# Mutating a minibinder against a cysteine methyltransferase from Candidatus Jorgensenbacteria

Target sequence: MKKKLSFKEKVWTAAKFIPPGKVSTYKEISRIINQPQAFRAVGQALNKNKNLYPPKFSGKILAGEKIPCHRVIRSSGFIGGYVKGQREKIRILKKEGVQIKNCRIDLKRFCFIFGSKNIRRFGKLK

Starting minibinder: SEEDGEFVEENLIAFAAFFDAQARYQREGRARGLSPALERQIERAVRDAREASSRYAARFGDSPEGRFVRRESERKIDRLEREVYA

This is the structural model for those sequences.
């Protein structure tokens, strides 16, 4: 009971590990939390957080670390939405050292992956 | 991939509990000191987070991503311990 995380809790915890200067994608997060078809719901969990903090965690109001929602983008490389607007998302990412051109980020350079790069051997075609 | 996803999820569970303990300390322990219950929660969360971090590092090898997660995990744990026990 105490070890079971809600969908939003998994998404928020994963996002906290994305370092400044790197990004992840809604699809990558949905995959690592074992909900691979839920990438739109991942986006909603991140993009609707107006306080950039989880509202509750296990029934209590938490004052812990901010959730870096701005570091999660689309798998196409396009920036995607943000609670404070796309322009602000771009500004913050540039401040963290992420290069952005035409609202697009080079995922080969800037994507943070939670697992091994050898993860391809367990999946389908790349 | 499914196996890696489950392993990453186990690490996330440990760190979710760690962040919960940290938030409780910031809300309660900083103002009123450690109750025995809060102290036990922090000790358990730190222990579990360290174990999970060690397993994560062993699983994902010496990749830059694995080294970064290990370092960030250790830094987060060390910071909480300094705040609580310094």
């Amino acid at each position: 009971m105490k070890k079971k995380l809600s969908f939003k809790e998994k998404v928020w915890t994963a996002a906290k590990f994305i370092p400044p200067g790197k990004v992840s994608t809604y699809k990558e997060i949905s995959r690592i939390i074992n909900q691979p078809q839920a990438f739109r719901a991942v986006g909603q969990a991140l993009n609707k957080n107006k306080n950039l903090y989880p509202p509750k965690f296990s029934g209590k109001i938490l004052a812990g670390e901010k959730i870096p929602c701005h570091r999660v983008i689309r798998s196409s490389g396009f920036i995607g939405g943000y609670v404070k607007g796309q322009r602000e998302k771009i500004r913050i990412l540039k401040k963290e050292g992420v290069q952005i051109k035409n609202c697009r980020i080079d995922l080969k350079r800037f994507c943070f992956i939670f697992g091994s790069k050898n993860i391809r051997r367990f999946g389908k075609l790349k | 991939s499914e196996e890696d996803g489950e392993f990453v999820e186990e690490n996330l569970i440990a760190f979710a509990a760690f962040f919960d303990a940290q938030a409780r300390y910031q809300r309660e322990g900083r103002a009123r000191g450690l109750s025995p219950a809060l102290e036990r929660q922090i000790e358990r969360a730190v222990r579990d987070a360290r174990e999970a971090s060690s397993r994560y590092a062993a699983r994902f090898g010496d990749s830059p991503e694995g080294r970064f997660v290990r370092r960030e995990s250790e830094r987060k744990i060390d910071r909480l311990e300094r705040e609580v026990y310094a």

All structures here were predicted, and every binding outcome was computed from their interfaces rather than measured.

## Variant 1: G5Q

G5Q was predicted to be tolerated, ranking about level with the starting design, which remained the template for further mutations. In binder helix 1, Gly5 had grazed the target's Ile32 and Asn34, and glutamine made similarly faint contact with Arg31 and Asn34. The pose shifted, trading some contacts for others without a clear net benefit.

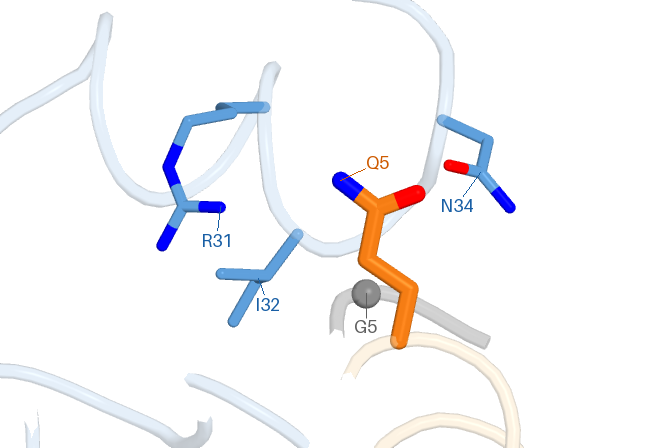
G5Q near target Arg31, Ile32 and Asn34, with the old side chain gray, the new one orange and target residues blue. The close-ups each come from a single predicted structure, whose polar contacts are dashed; a bond that most other predictions lack is treated as absent in the text.

## Variant 2: E65R and F68R

With E65R and F68R, computed binding went down, and the complex could not be modelled confidently. In binder helix 3, Glu65 had rested on target Ile113, and Phe68 on target Pro19 and Phe112. Two positive charges may suit this nonpolar patch and its neighbouring lysines poorly, though neither mutation was tested alone.

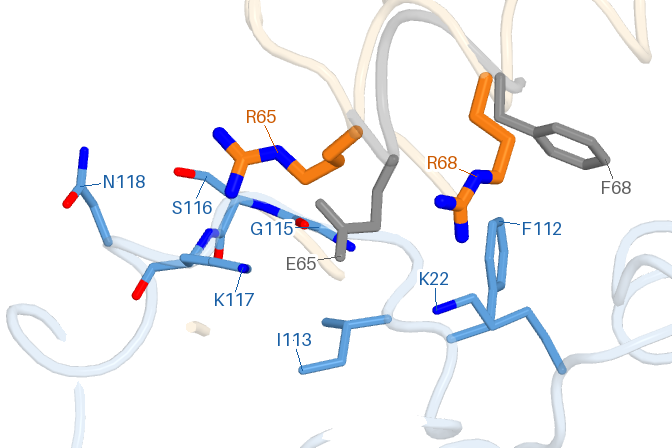
E65R and F68R laid onto the template's pose, near target Lys22, Phe112, Ile113 and Lys117.

## Variant 3: E6M, A23R and K76P

The combination of E6M, A23R and K76P ranked lower and gave no reliable pose. Binder Glu6 had lacked a steady partner, and Ala23 had only brushed target Ala63 and Gly64. Binder Lys76, however, had packed against target Phe17 and formed a salt bridge with target Glu65. Proline removes that charge and tends to break helices, making it a plausible but unproven cause.

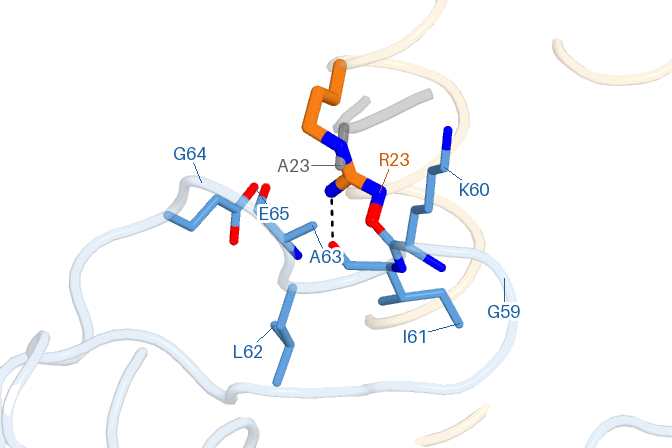
A23R beside target Ala63, Gly64 and Glu65.

## Variant 4: E65D

E65D left computed binding essentially unchanged, and the template was kept. Binder Glu65 had lain against target Ile113, whereas the shorter aspartate met target Phe112. Binder Asp20 and Phe68 lost contacts with target Phe57 and Phe112, respectively, at no evident overall cost.

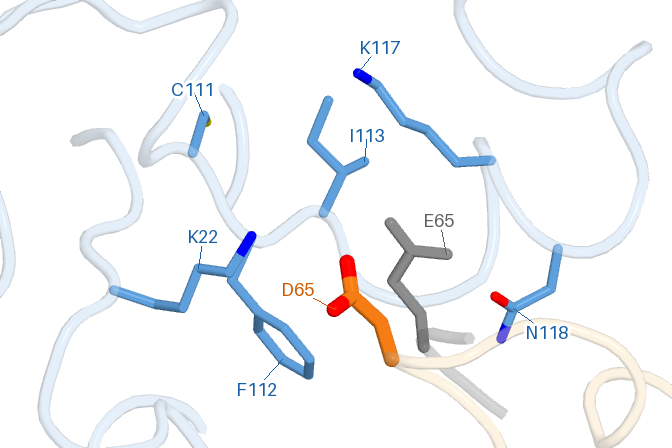
E65D near target Lys22, Phe112 and Ile113.

## Variant 5: F19E

F19E was predicted to be severely damaging. In binder helix 1, the Phe19 ring had packed against target Lys16, whose side chain has a long hydrocarbon stem. Glutamate could in principle pair with the lysine's charge, yet no trustworthy pose emerged. Nonpolar surface probably mattered more here than an opposite charge.

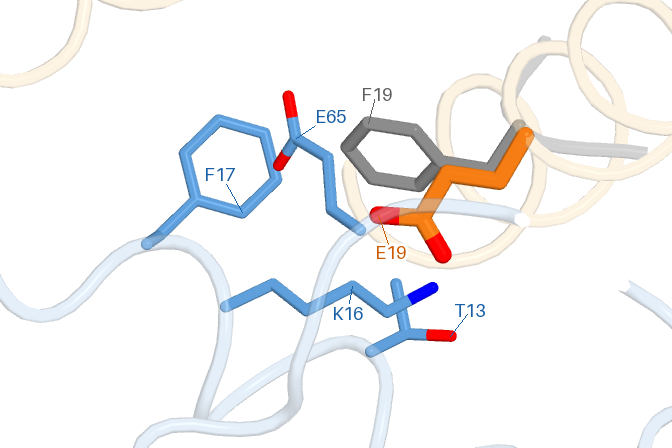
F19E laid onto the template's pose, among target Thr13, Lys16, Phe17 and Glu65.

## Variant 6: S1R, F15T and Q22N

Computed binding fell sharply with S1R, F15T and Q22N, and the binder's placement became uncertain. Binder Ser1 had made no lasting contact, Gln22 had just reached target Glu65, and Phe15 had packed against target Phe17. Replacing that ring with small, polar threonine was the likeliest problem, although the three effects could not be separated.

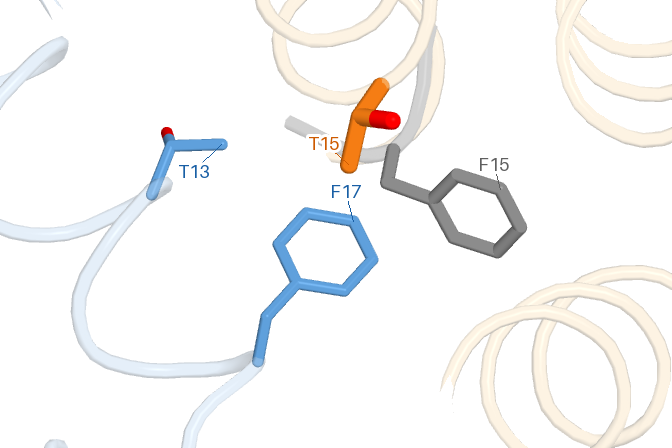
F15T near target Thr13 and Phe17.

## Variant 7: F19L

F19L ranked lower than the template. Leucine kept binder position 19 hydrophobic, but the model gave no dependable pose to show whether it could replace the ring against target Lys16. Taken with F19E, this suggested that the site needed phenylalanine's size or flat face as well as its nonpolar character.

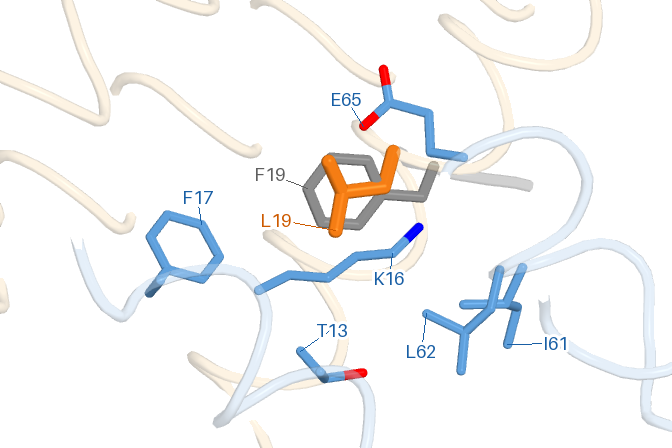
F19L near target Thr13, Lys16, Phe17 and Glu65.

## Variant 8: F15L

The single mutation F15L was predicted to be damaging. Binder Phe15 had met target Phe17 ring against ring, and with leucine the docking was left in doubt. A smaller, branched side chain probably covered the target's ring less well, which also fitted the variant containing F15T.

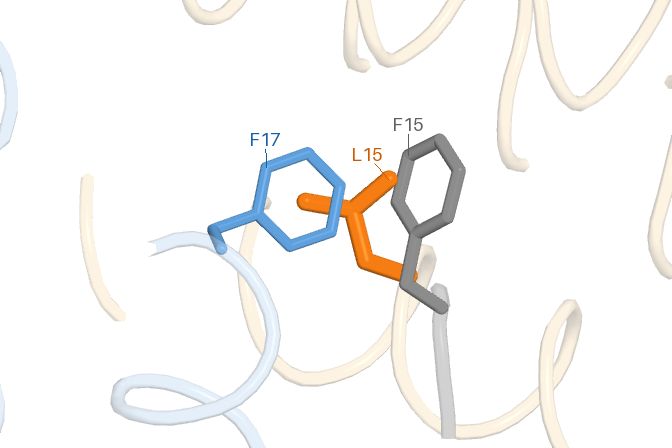
F15L next to target Phe17.

## Variant 9: F68Y

With F68Y, computed binding went up greatly, and this variant became the template. Binder Tyr68 packed against target Pro19 and Phe112, just as phenylalanine had. The pose shifted, bringing binder Phe19 and Lys76 against target Glu65, while binder Asp20 left target Phe57 and approached the like-charged target Glu9. Tyrosine adds a hydroxyl capable of hydrogen bonding while preserving the ring, but the contacts did not fully explain so large a gain.

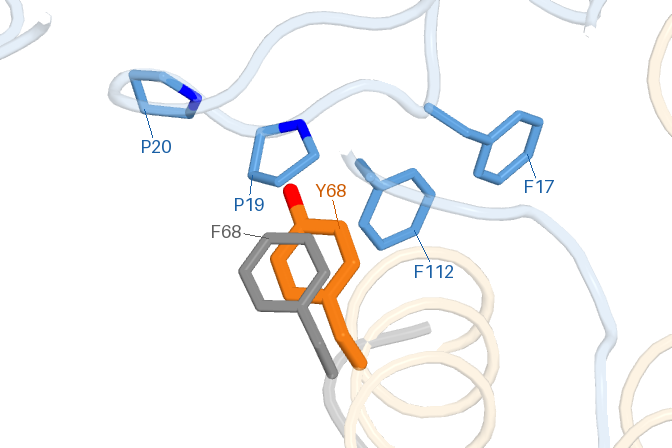
F68Y near target Phe17, Pro19, Pro20 and Phe112.

## Variant 10: A23H

A23H ranked far lower than the Tyr68 template. Binder Ala23 had lightly touched target Ala63, and histidine found no steady partner at all. Losing so faint a contact hardly accounted for the drop; the larger, polar ring may have fitted poorly beside this target loop.

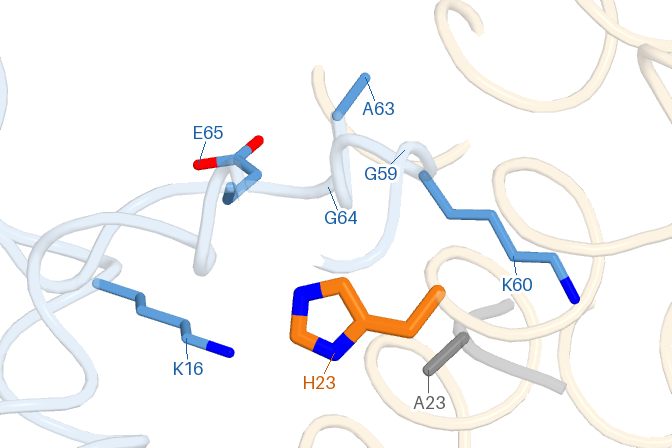
A23H beside target Ala63, Gly64 and Glu65.

## Variant 11: G5Q and E9R

Together, G5Q and E9R were predicted to be advantageous, and both joined Tyr68 in the template. Binder Gln5 packed against target Arg31, which glycine had only skimmed. Binder Glu9 had formed a salt bridge with target Lys10 and touched Ile33, whereas arginine lay against Asn34. Elsewhere, target Lys117 gained a salt bridge with binder Asp4 and packing from Phe60, though it also neared the like-charged binder Arg59.

G5Q alone had made no clear difference on the earlier template, so the benefit may have come from E9R or from the pairing.

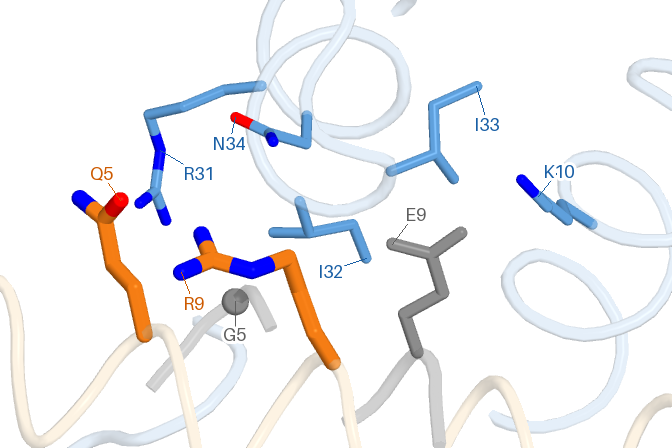
E9R and G5Q near target Lys10, Arg31, Ile33 and Asn34.

## Variant 12: E65D

On the updated template, E65D made computed binding go down. Binder Glu65 had by then been packing against target Phe112, Ser116 and Phe122. Aspartate kept only Phe112 of these, adding a salt bridge to target Lys22 and a hydrogen bond to the Ile113 backbone. Farther away, binder Gln26, Glu72 and Lys76 each lost a contact.

The same mutation had been tolerated in variant 4, so glutamate's extra reach apparently mattered once it had more partners. New polar contacts did not guarantee a higher rank.

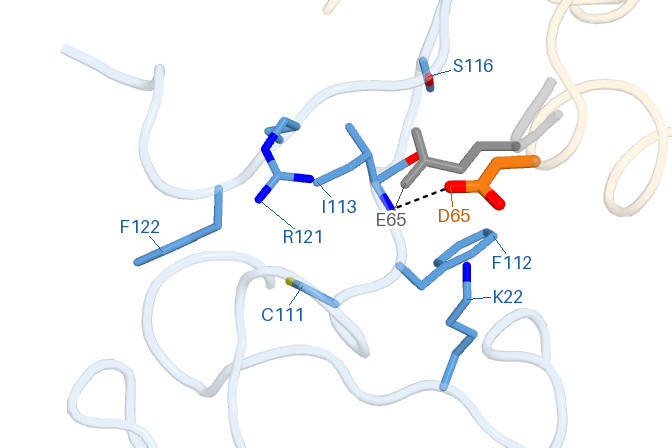
E65D near target Lys22, Phe112, Ile113, Ser116 and Phe122.

## Variant 13: F15W and Q26E

F15W with Q26E was predicted to be strongly damaging. Binder Trp15 still packed against target Phe17, but Glu26 lost the hydrogen bond that Gln26 had made to the target's Ala63 backbone. Glutamate, unlike glutamine, normally cannot donate a hydrogen bond. Binder Val8 and Glu65 also parted from target Ile32 and Ser116, respectively. The lost amide, the bulkier ring or both could have been responsible.

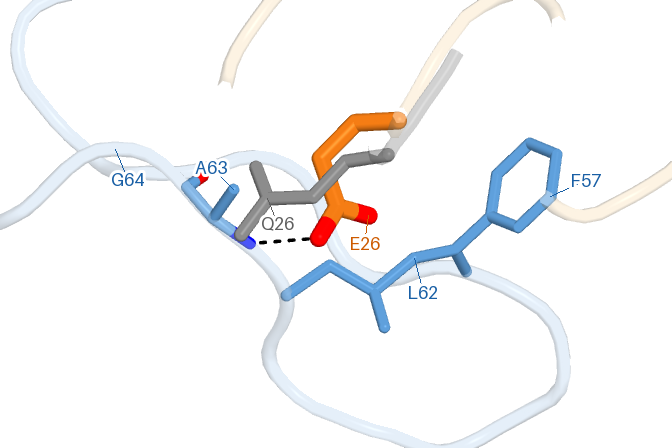
Q26E near target Phe57, Leu62, Ala63 and Gly64.

## Variant 14: Y68K and E83D

Y68K and E83D together ranked much lower and yielded no convincing pose. Binder Tyr68 had nestled against target Pro19, Phe112 and Leu125, while Glu83 had no regular contact. A flexible, charged lysine on that hydrophobic patch was the more likely cause, echoing the variant with F68R, though neither isolated position 68.

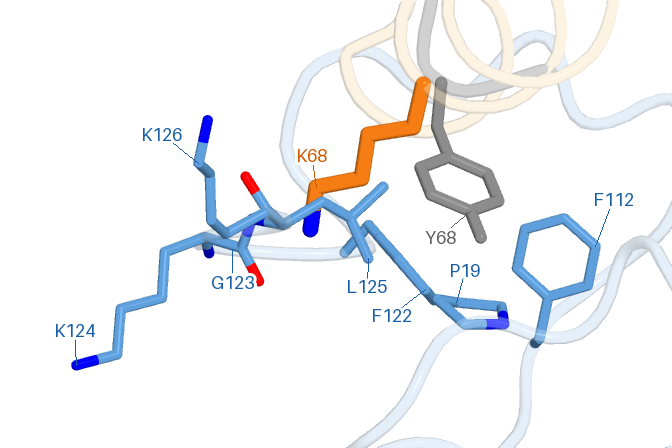
Y68K laid onto the template's pose, near target Pro19, Phe112 and Leu125.

## Variant 15: Y68F

Computed binding went down steeply with the reversion Y68F. Binder Phe68 kept target Pro19 but lost Phe112 and Leu125, and binder Pro64 and Glu65 let go of target Ile119 and Ser116, respectively. Since only a hydroxyl had been removed, that group probably helped seat the ring and the adjoining turn of helix 3.

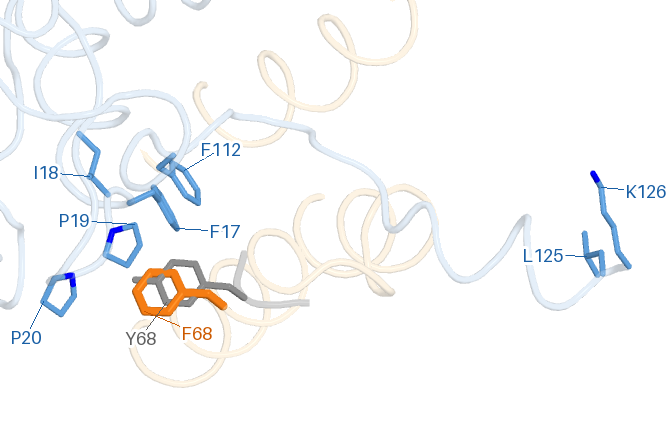
Y68F near target Phe17, Pro19, Phe112 and Leu125.

## Variant 16: L12M, A16K and E72N

The mutations L12M, A16K and E72N were predicted to be highly damaging, and no pose could be assigned with confidence. Binder Leu12 had fitted against target Thr13, Ala14 and Ile32, Ala16 against Leu5 and Thr13, and Glu72 against Phe17. A long, charged lysine may have crowded the space alanine filled, but any of the three could have contributed.

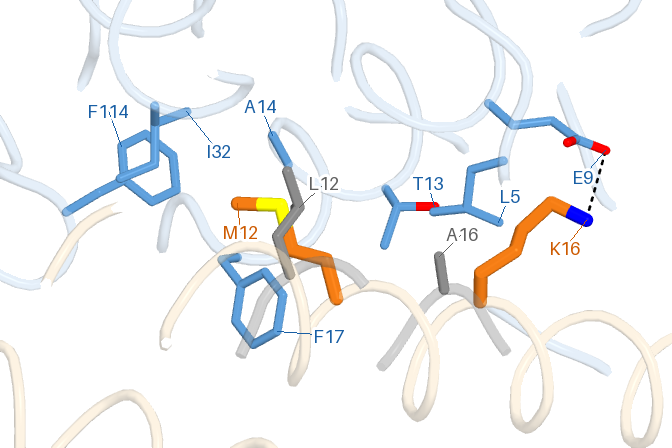
L12M and A16K near target Leu5, Thr13, Ala14 and Ile32.

## Variant 17: N11F, I13E and K76R

With N11F, I13E and K76R, the design ranked higher, and all three were kept. Binder Phe11 packed against target Phe17, which asparagine had scarcely reached. Binder Glu13 gave up isoleucine's packing on target Leu5, only brushing it and Lys10. Binder Arg76 kept the packing and salt bridge with target Glu65, and exchanged contact with Phe17 for a hydrogen bond to the target's Lys16 backbone.

Binder Leu12 and Phe19 also gained packing, while Gln26 lost its bond to target Ala63 and Arg75 its salt bridge with target Glu65. Fuller coverage of Phe17 and arginine's extra hydrogen-bond donors plausibly helped, but no single mutation could be credited.

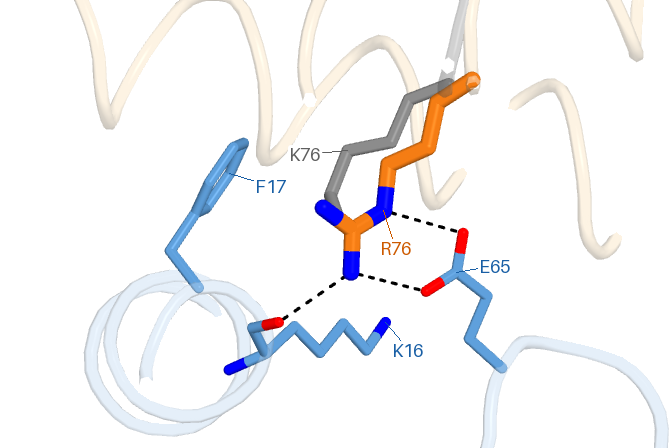
K76R near target Lys16, Phe17 and Glu65.

## The resulting design

Variant 17 was the best overall. Carrying G5Q, E9R, N11F, I13E, F68Y and K76R, it ranked far higher than the starting design, and its interface was predicted with confidence.

Final sequence: SEEDQEFVREFLEAFAAFFDAQARYQREGRARGLSPALERQIERAVRDAREASSRYAARFGDSPEGRYVRRESERRIDRLEREVYA

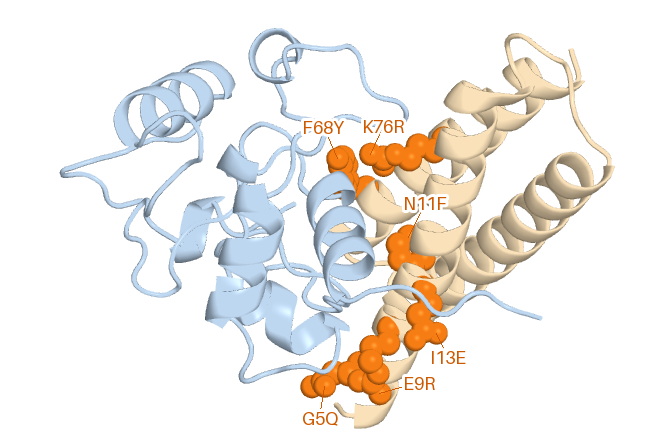
The final complex, with the target pale blue, the binder pale orange and side chains that differ from the start as orange spheres.

## What this target wants from a binder

The predictions favored aromatic packing around target Phe17, supplied by binder Phe11, Phe15 and Phe19 and flanked by Val69 and Glu72. Even leucine was a poorer choice at positions 15 and 19. At binder position 68 they clearly favored tyrosine, which in the final model packed against target Pro19 and Phe112 and hydrogen-bonded to the Phe17 backbone.

Binder Val8, Leu12 and Ala16 provided nonpolar cover for the target surface formed by Leu5, Thr13, Ala14, Ile32 and Phe114. Around this core, the preferred models had a positive side chain at binder position 76 for target Glu65, Asp4 for target Lys117, glutamate rather than aspartate at binder position 65, and small Ala23 beside target Ala63.

The predictions argued against shrinking the rings at binder positions 15 and 19, removing the Tyr68 hydroxyl, or putting a charge at 19 or histidine at 23. More tentatively, because these mutations came in combinations, they disfavored a positive charge at 16 or 68, glutamate at 26 and proline at 76.